Side-chain changes in an antibody Fv against a RidA family protein

The target is a RidA family protein from Comamonadaceae: MFVSGATAGTAAPYDTAQQTRIVFDKILARLAEHGATRDDIRKLTVFLTDIREYALFSEVRNQLFADSPAPPASSAVEARLGSASVRVEIEAIAVRLGG

The starting Fv, with heavy (HC) and light (LC) chains each numbered sequentially: VH: EVKLEESGGGLVQPGGSMKLSCAASGFDISGVDMDWVRQSPEKGLEWVAEIETMSEGYAIHYAESVKGRFTVSRDDSKSSVYLQMNSLRAEDTGIYYCSGGVFAYWGQGTLVTVSA VL: QVVLTQSPGIMSASPGEKVTITCSASSSVFSMYWFQQKPGTSPKLWIYSTSYLASGVPARFRGSGSGTSYSLTISRMEAEDAATYYCQQLGSLPPTFGGGTKLEIK

Here is the predicted structure of the unmutated complex.
């Protein structure tokens, strides 16, 4: 199961940490539609407008997965994103665990 | 500067149909998730539907109470979002808001009254 | 579906009083969102991602919480703060709102 790239949207001029929280809320909601949770996420692919802001993203990710027995692998790269206000885009790959 | 404006509400009989429009100005809606939310005295604020952006595959989600009866769509070239409502019921009565940018922006709402 | 229960349903506060409105979630959520609505107007995003003030929101407002327990606090009540406040969660479909807290000025 893939969650396509999610962003906080161009109409919401939030900083990278704030956008990351909004994006994770969207990803969690999409997973829940298919009966999946954060614990089913196996991979995150993260696009940052500015890689120097990695810590702003990673702090939020670490909070979300702080008590997870199997946090996902993640990769973050710098990319020019689809709007000037977008600071982060995150794609997720989730696999329902056998049970 | 950012403006969302709903239109198309009014009085309709149970079982009837109605199409709401939402016109956006002051921003480019093509990169923005768009939602419909309704409000009534009985149920308060109730999310109705979402349509996501092209980069998110135009994914659509509906509240269970409207699934199969309502259809959300968007036309980014016209900066517009639509809600086609069929098989209307009394419980669909309320003010319908268009909202965008993860509920950062809201229109003024359009009243839909479903009554015999 | 996550049910949000706001408390109190209605309250009054004098100018300068500290106000706290709570929102309890039926299951844990990652973030909470708050909206202000005045009669005859649409809701306005007031606090997003639990603790961040939306543009134009006075600094006397604060959001806090985690898990199942969240709050909106006004450090010093002003007359213009009289409104209904709604909490919202986005971490589970469908997105859900609390029933609202009507805040009146004494």
């Amino acid at each position: 199961m893939f969650v396509s790239g999610a962003t906080a949207g161009t109409a919401a001029p939030y900083d990278t940490a704030q956008q990351t929280r909004i994006v994770f809320d969207k990803i969690l909601a999409r997973l829940a539609e298919h009966g999946a949770t954060r614990d089913d996420i196996r991979k995150l692919t993260v696009f940052l407008t500015d890689i120097r802001e990695y810590a702003l993203f990673s702090e939020v990710r670490n909070q979300l997965f702080a008590d997870s027995p199997a946090p996902p692998a993640s990769s973050a790269v710098e990319a020019r994103l689809g709007s000037a206000s977008v600071r982060v885009e995150i794609e997720a790959i989730a696999v329902r665990l056998g049970g | 500067e950012v403006k969302l404006e709903e239109s198309g509400g009014g009085l309709v009989q149970p079982g009837g149909s109605m199409k709401l429009s939402c016109a956006a100005s002051g921003f480019d809606i093509s990169g923005v998730d768009m939602d419909w939310v309704r409000q009534s005295p009985e149920k308060g604020l109730e999310w109705v539907a979402e349509i996501e952006t092209m980069s998110e595959g135009y994914a659509i989600h509906y509240a269970e109470s409207v699934k199969g009866r309502f259809t959300v769509s968007r036309d980014d070239s016209k900066s517009s979002v639509y809600l086609q409502m069929n098989s209307l019921r009394a419980e669909d009565t309320g003010i319908y808001y268009c909202s965008g940018g993860v509920f950062a922006y809201w229109g003024q709402g359009t009243l839909v009254t479903v009554s015999a | 579906q996550v049910v949000l229960t706001q408390s109190p349903g209605i309250m009054s506060a004098s100018p300068g009083e500290k106000v706290t409105i709570t929102c309890s979630a039926s299951s844990s959520v990652f973030s909470m969102y708050w909206f202000q609505q005045k009669p005859g107007t649409s809701p306005k995003l007031w606090i997003y991602s639990t603790s961040y003030l939306a543009s134009g929101v006075p600094a006397r407002f604060r959001g806090s919480g985690s898990g199942t327990s969240y709050s909106l606090t006004i450090s010093r009540m002003e007359a213009e703060d009289a409104a209904t406040y709604y909490c919202q969660q986005l971490g589970s479909l469908p997105p859900t709102f609390g029933g609202g807290t009507k805040l009146e000025i004494k």

All structures and outcomes here are computed, and none rests on measurement.

Trial 1. HC Gly31Glu and LC Tyr48Trp are made together. The glycine grazes target Gly9 and Thr10, while the framework tyrosine lies against target Tyr14 and Gln18, hydrogen-bonding to the latter. Predicted affinity improves over the starting design. The glutamate hydrogen-bonds to target Ser83, the broader tryptophan ring spans target Tyr14, Gln18 and Ile22, and LC Ser49 gains a hydrogen bond to target Arg21. Either change could be responsible. Both enter the parent, the best design so far, on which the next trial builds.

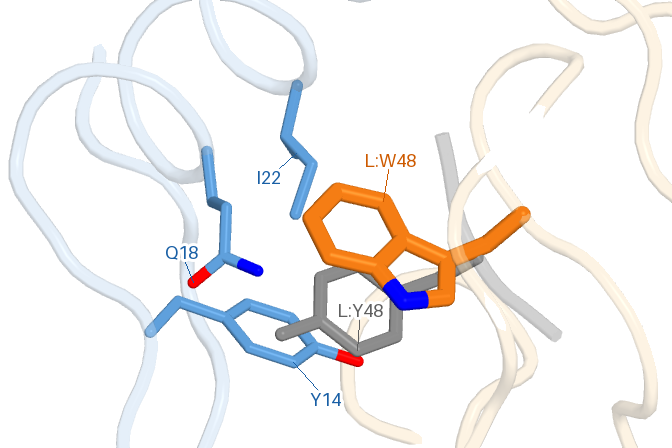
LC Tyr48Trp, with the old side chain gray, the new one orange, and target Tyr14, Gln18 and Ile22 blue. Dashes in these pictures mark polar contacts in a single prediction; the text goes by what most predictions agree on, which may be fewer bonds.

Trial 2. HC Glu56Asn replaces a CDR-H2 residue that forms salt bridges with target Lys26 and Arg30. Introduced into the parent, it produces a large gain in predicted binding and is kept. The asparagine only brushes target Gly5, Ala6, Thr7 and Lys26, and LC Tyr33 loses its hydrogen bond to target Asp25. These contacts do not explain the gain, although a shorter, neutral side chain may fit better beside this target loop.

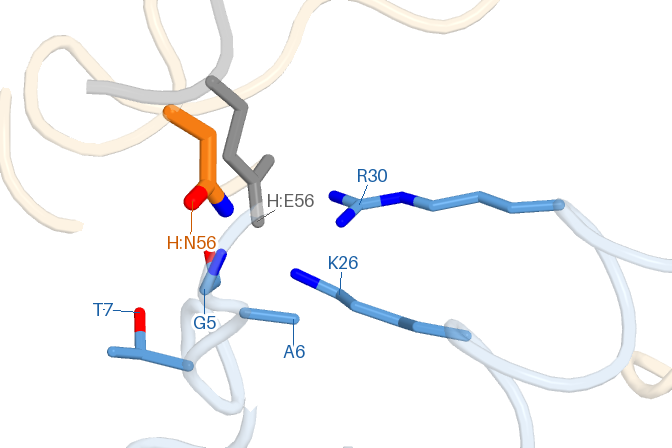
HC Glu56Asn with target Gly5, Ala6, Thr7, Lys26 and Arg30.

Trial 3. HC Phe27Leu is paired with LC Ser31Ile. The phenylalanine has no persistent target contact, whereas the serine hydrogen-bonds to target Asp25. Computed affinity turns out far lower, and the parent stands. The variant cannot be placed reliably on the target. Exchanging a hydroxyl for a branched hydrocarbon beside a carboxylate is a plausible cause, but the changes are not separated.

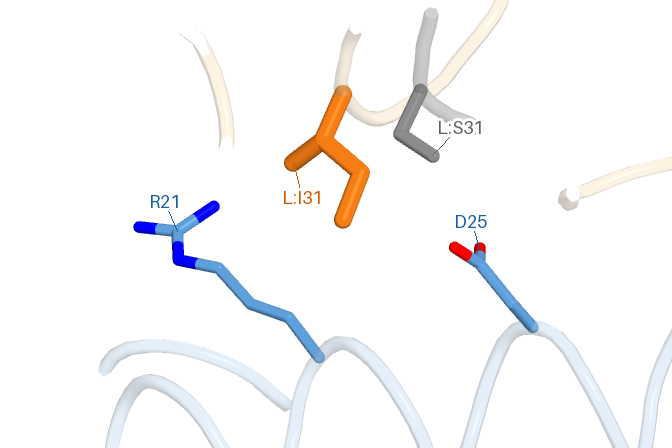
LC Ser31Ile with target Arg21 and Asp25.

Trial 4. LC Ser49Glu alters a CDR-L2 serine that touches and hydrogen-bonds to target Arg21. With it in place, the binder is predicted to roughly match the parent, which is retained. The glutamate forms a salt bridge with target Arg21 and contacts Ile22, but also approaches target Asp25. Attraction and repulsion may cancel.

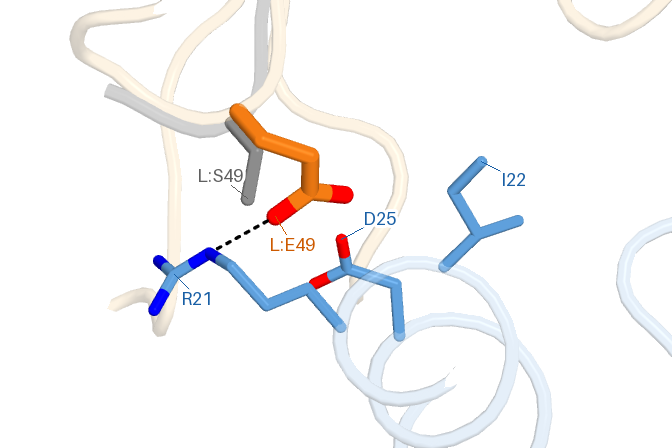
LC Ser49Glu with target Arg21, Ile22 and Asp25.

Trial 5. LC Tyr33Arg replaces a CDR-L1 ring in light contact with target Ile22 and Asp25. When it is introduced, modelled binding declines steeply, so the tyrosine stays. No dependable bound structure emerges. Despite the nearby target aspartate, a long, charged side chain may fit poorly in the ring's space.

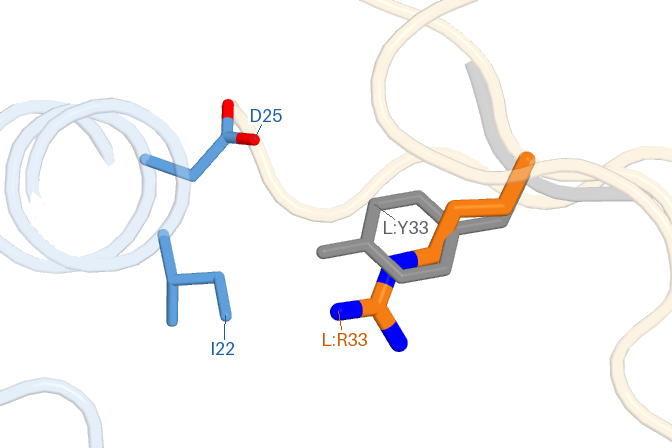
LC Tyr33Arg, superimposed on the parent's pose, with target Ile22 and Asp25.

Trial 6. LC Tyr52Phe removes the hydroxyl from a CDR-L2 ring resting on target Gln18 and Arg21. Once it is in the sequence, affinity is expected to be lower, and the change is dropped. Phenylalanine keeps both contacts, and HC Gly101 gains a backbone hydrogen bond to target Thr10. The contacts leave the loss unexplained, though the hydroxyl may suit these polar neighbors.

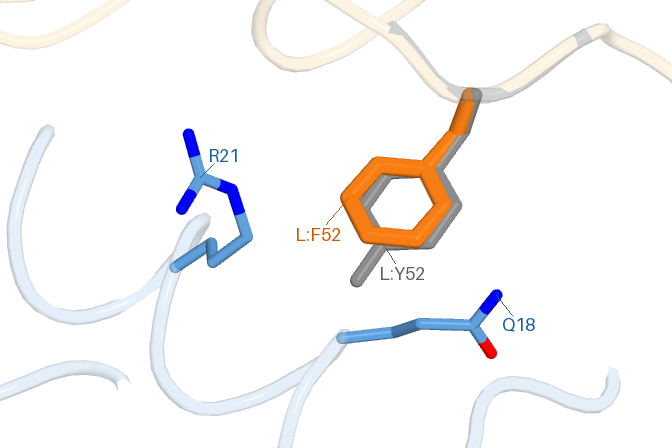
LC Tyr52Phe with target Gln18 and Arg21.

Trial 7. LC Leu90Gly removes a CDR-L3 side chain that sits against target Asp25. The affinity prediction is a decline from the parent, which keeps its leucine. Glycine merely skims target Asp25 and Ala29, so lost packing and a more flexible loop are likely costs.

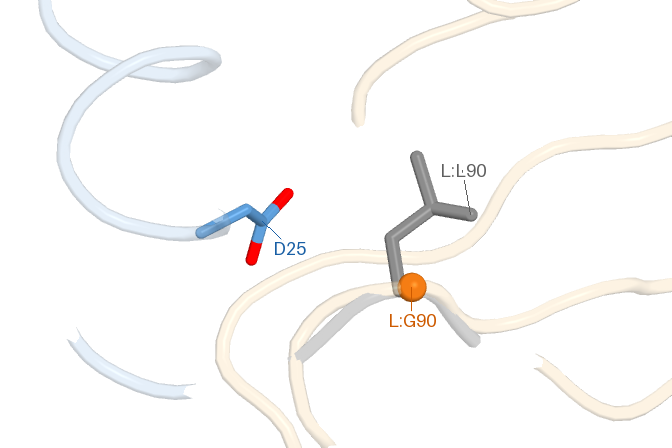
LC Leu90Gly with target Asp25.

Trial 8. HC Asn56Glu accompanies LC Leu93Ile. The asparagine brushes target Gly5 to Thr7 and Lys26, and the leucine leans on target Glu33. Together they produce a large loss in predicted binding, and neither is kept. Yet the glutamate hydrogen-bonds to target Thr7 and pairs with Lys26, while isoleucine still meets target Glu33. LC Tyr33 regains its bond to target Asp25, and LC Phe30 loses contact with target Gln63. The result agrees with trial 2, although isoleucine may contribute.

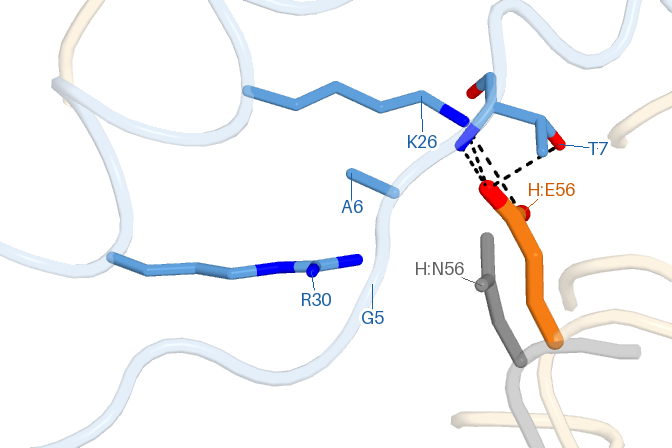
HC Asn56Glu with target Gly5, Ala6, Thr7, Lys26 and Arg30.

Trial 9. LC Ser31Ala removes the CDR-L1 hydroxyl that hydrogen-bonds to target Asp25. Predicted affinity turns out much lower, and the serine remains. Alanine scarcely reaches the aspartate, and a renewed bond to it from LC Tyr33 does not compensate. The serine's hydrogen bond therefore seems important, consistent with trial 3.

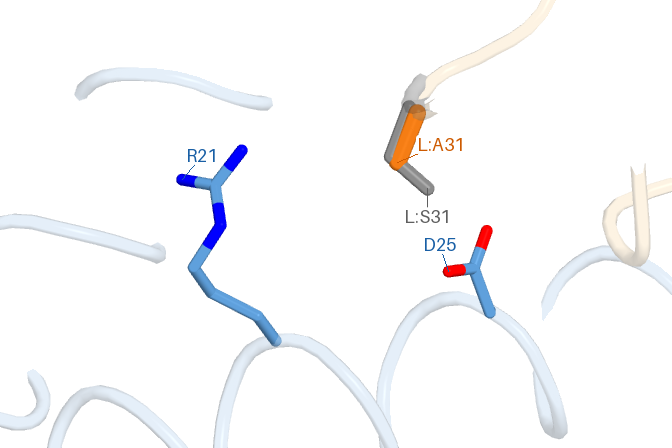
LC Ser31Ala with target Arg21 and Asp25.

Trial 10. HC Asn56Gln is combined with HC Gly101Tyr. The asparagine lightly contacts target Gly5 to Thr7 and Lys26, and the CDR-H3 glycine grazes target Gly9 and Thr10. With both in place, the binder is predicted to fall far short of the parent, which stands. Glutamine skims target Gly5 and Arg30, and tyrosine lies against target Thr10. Hydrogen bonds form from HC Glu31 to target Ser83 and from LC Tyr33 to target Asp25, but HC Val32 loses its packing against target Ala11. Bulk at either position may disturb the fit along this target loop.

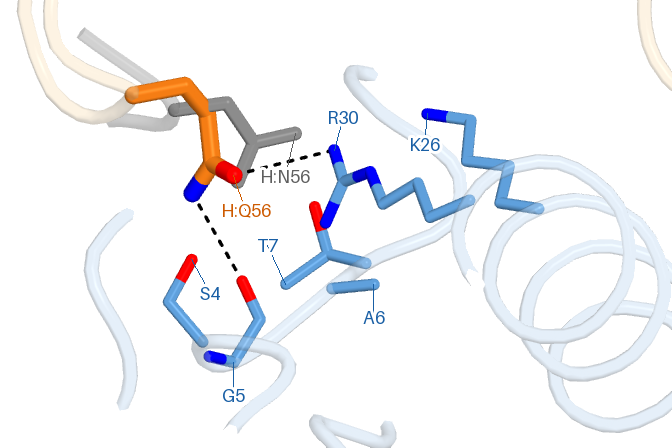
HC Asn56Gln with target Ser4 to Thr7, Lys26 and Arg30.

Trial 11. LC Ser49Tyr and LC Tyr52Trp enlarge two CDR-L2 residues. The serine hydrogen-bonds to target Arg21, and the tyrosine covers target Gln18 and Arg21. When both are introduced, computed binding declines sharply, and the pair is discarded. The bound arrangement is uncertain, but one or both new rings may crowd the target helix.

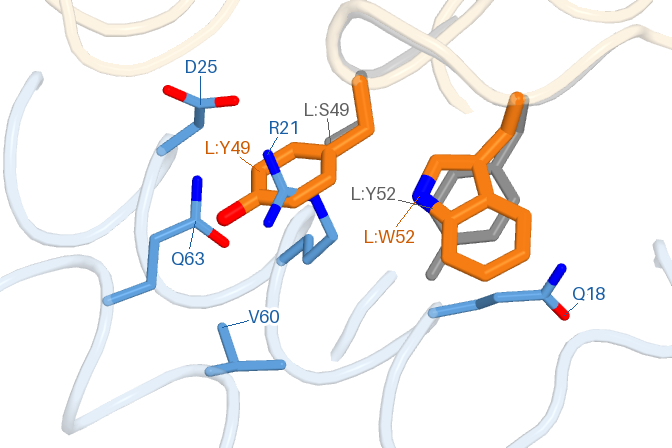
LC Ser49Tyr and Tyr52Trp, superimposed on the parent's pose, with target Gln18, Arg21, Asp25, Val60 and Gln63.

Trial 12. LC Ser92Phe replaces a CDR-L3 serine that just reaches target Ala29 and Ala32. Once it is in the sequence, expected affinity is far lower, so the serine stays. The ring rests on target Ala32, and LC Tyr33 again bonds to target Asp25. These added contacts do not account for the loss; the ring's bulk may strain the loop.

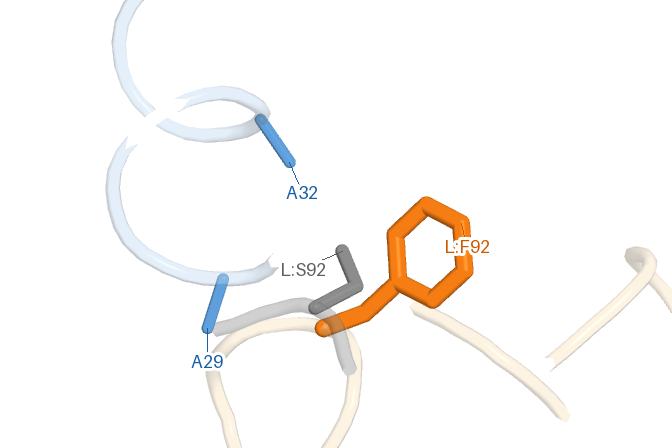
LC Ser92Phe with target Ala29 and Ala32.

Trial 13. LC Leu93Ala shortens the CDR-L3 side chain lying against target Glu33. The prediction is a large decline in affinity, and the parent is retained. Alanine contacts target Ala29 and Glu33, and the bond from LC Tyr33 to target Asp25 returns. The contacts offer no clear cause, but leucine may fill space or support the loop as alanine cannot.

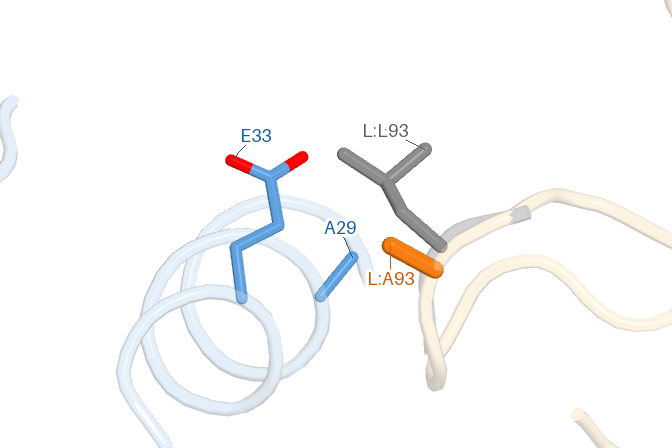
LC Leu93Ala with target Ala29 and Glu33.

Trial 14. LC Gly91Ser adds a side chain where the CDR-L3 backbone hydrogen-bonds to that of target Ala29. Introduced into the parent, it produces a gain in predicted binding and is carried forward. Serine preserves the backbone bond, hydrogen-bonds to target Asp25 and contacts Leu28, although LC Phe30 loses contact with target Gln63. Its small hydroxyl side chain probably gives the aspartate another partner without crowding.

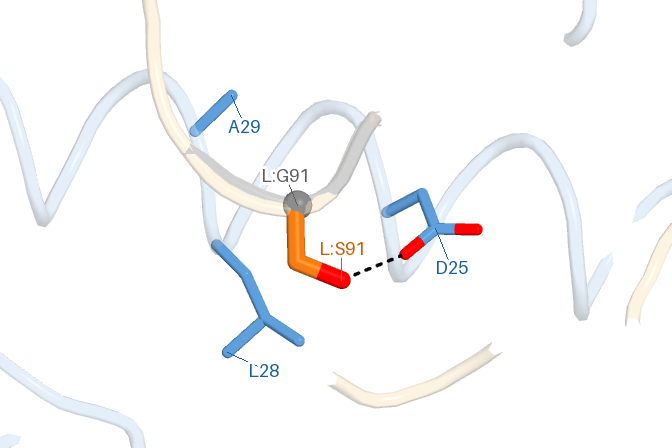
LC Gly91Ser with target Asp25, Leu28 and Ala29.

Trial 15. LC Trp48Leu replaces the ring spanning target Tyr14, Gln18 and Ile22. Modelled affinity turns out far below that of the new parent, so tryptophan stays. Leucine reaches only target Tyr14, and LC Ser49 touches target Arg21 without its hydrogen bond. New bonds from HC Gly101 to target Thr10 and LC Tyr33 to target Asp25 do not compensate. This patch appears to need a broad aromatic surface.

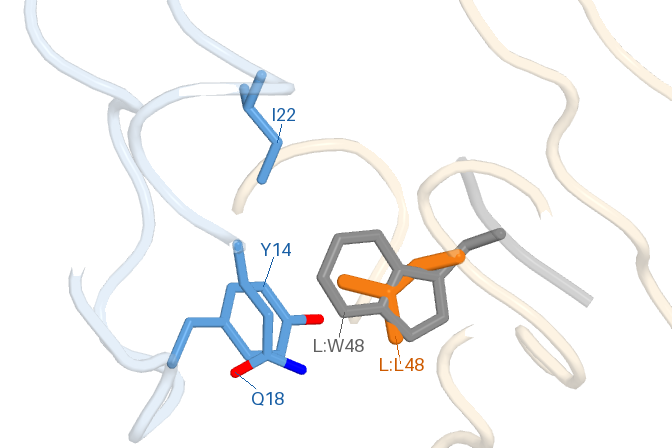
LC Trp48Leu with target Tyr14, Gln18 and Ile22.

Trial 16. HC Thr53Val alters a CDR-H2 residue with no lasting target contact. With it in place, the binder is predicted to bind about as well as the parent, and the change is not adopted. Valine grazes target Gly9, while HC Asn56 loses a hydrogen bond that it makes to target Thr7 in this parent. A similarly shaped side chain at the interface's edge probably matters little.

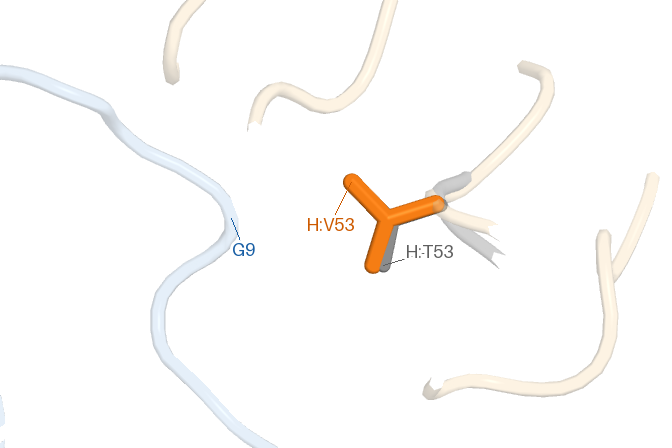
HC Thr53Val with target Gly9.

The best design, from trial 14, carries HC Gly31Glu, HC Glu56Asn, LC Tyr48Trp and LC Gly91Ser. It has a confidently modelled interface and is predicted to bind far better than the starting Fv.

Its sequence is: VH: EVKLEESGGGLVQPGGSMKLSCAASGFDISEVDMDWVRQSPEKGLEWVAEIETMSNGYAIHYAESVKGRFTVSRDDSKSSVYLQMNSLRAEDTGIYYCSGGVFAYWGQGTLVTVSA VL: QVVLTQSPGIMSASPGEKVTITCSASSSVFSMYWFQQKPGTSPKLWIWSTSYLASGVPARFRGSGSGTSYSLTISRMEAEDAATYYCQQLSSLPPTFGGGTKLEIK

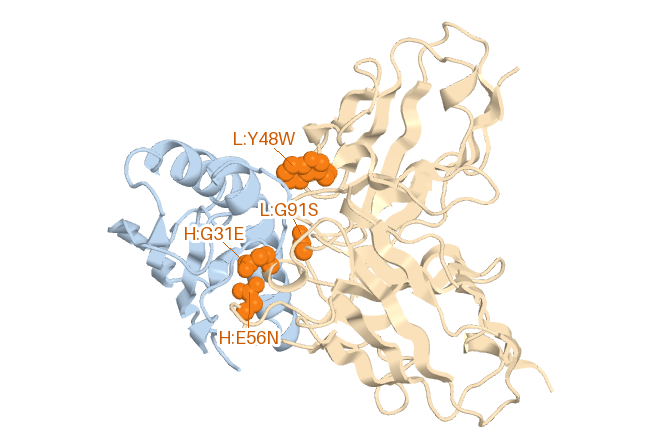
The final complex, with the target pale blue, the binder pale orange and the changed side chains as orange spheres.

The predictions favor small hydroxyl side chains at LC 31 and 91, hydrogen-bonding to target Asp25, with larger side chains packed around them. LC Trp48 covers target Tyr14, Gln18 and Ile22, LC Tyr52 meets target Gln18 and Arg21, and LC Leu90 and Leu93 rest on target Asp25 and Glu33. Beside target Thr7, the short, neutral HC Asn56 is preferred. HC Glu31 meets target Ser83, although its contribution is not isolated.

Other contacts are modelled but untested. LC Phe30 lies against a patch including target Phe24, Leu28, Val60 and Leu64. HC Asp33 and Glu52 pair with target Lys26 and Arg30, HC Val32 covers target Thr10 and Ala11, and HC Val102 meets target Ile22.

The predictions disfavor trimming LC 31, 48, 52, 90 or 93, placing arginine at LC 33 or phenylalanine at LC 92, and jointly enlarging LC 49 and 52 or HC 56 and 101. Extra salt bridges are no sure guide, since glutamate brings no predicted gain at LC 49 and a large predicted cost at HC 56.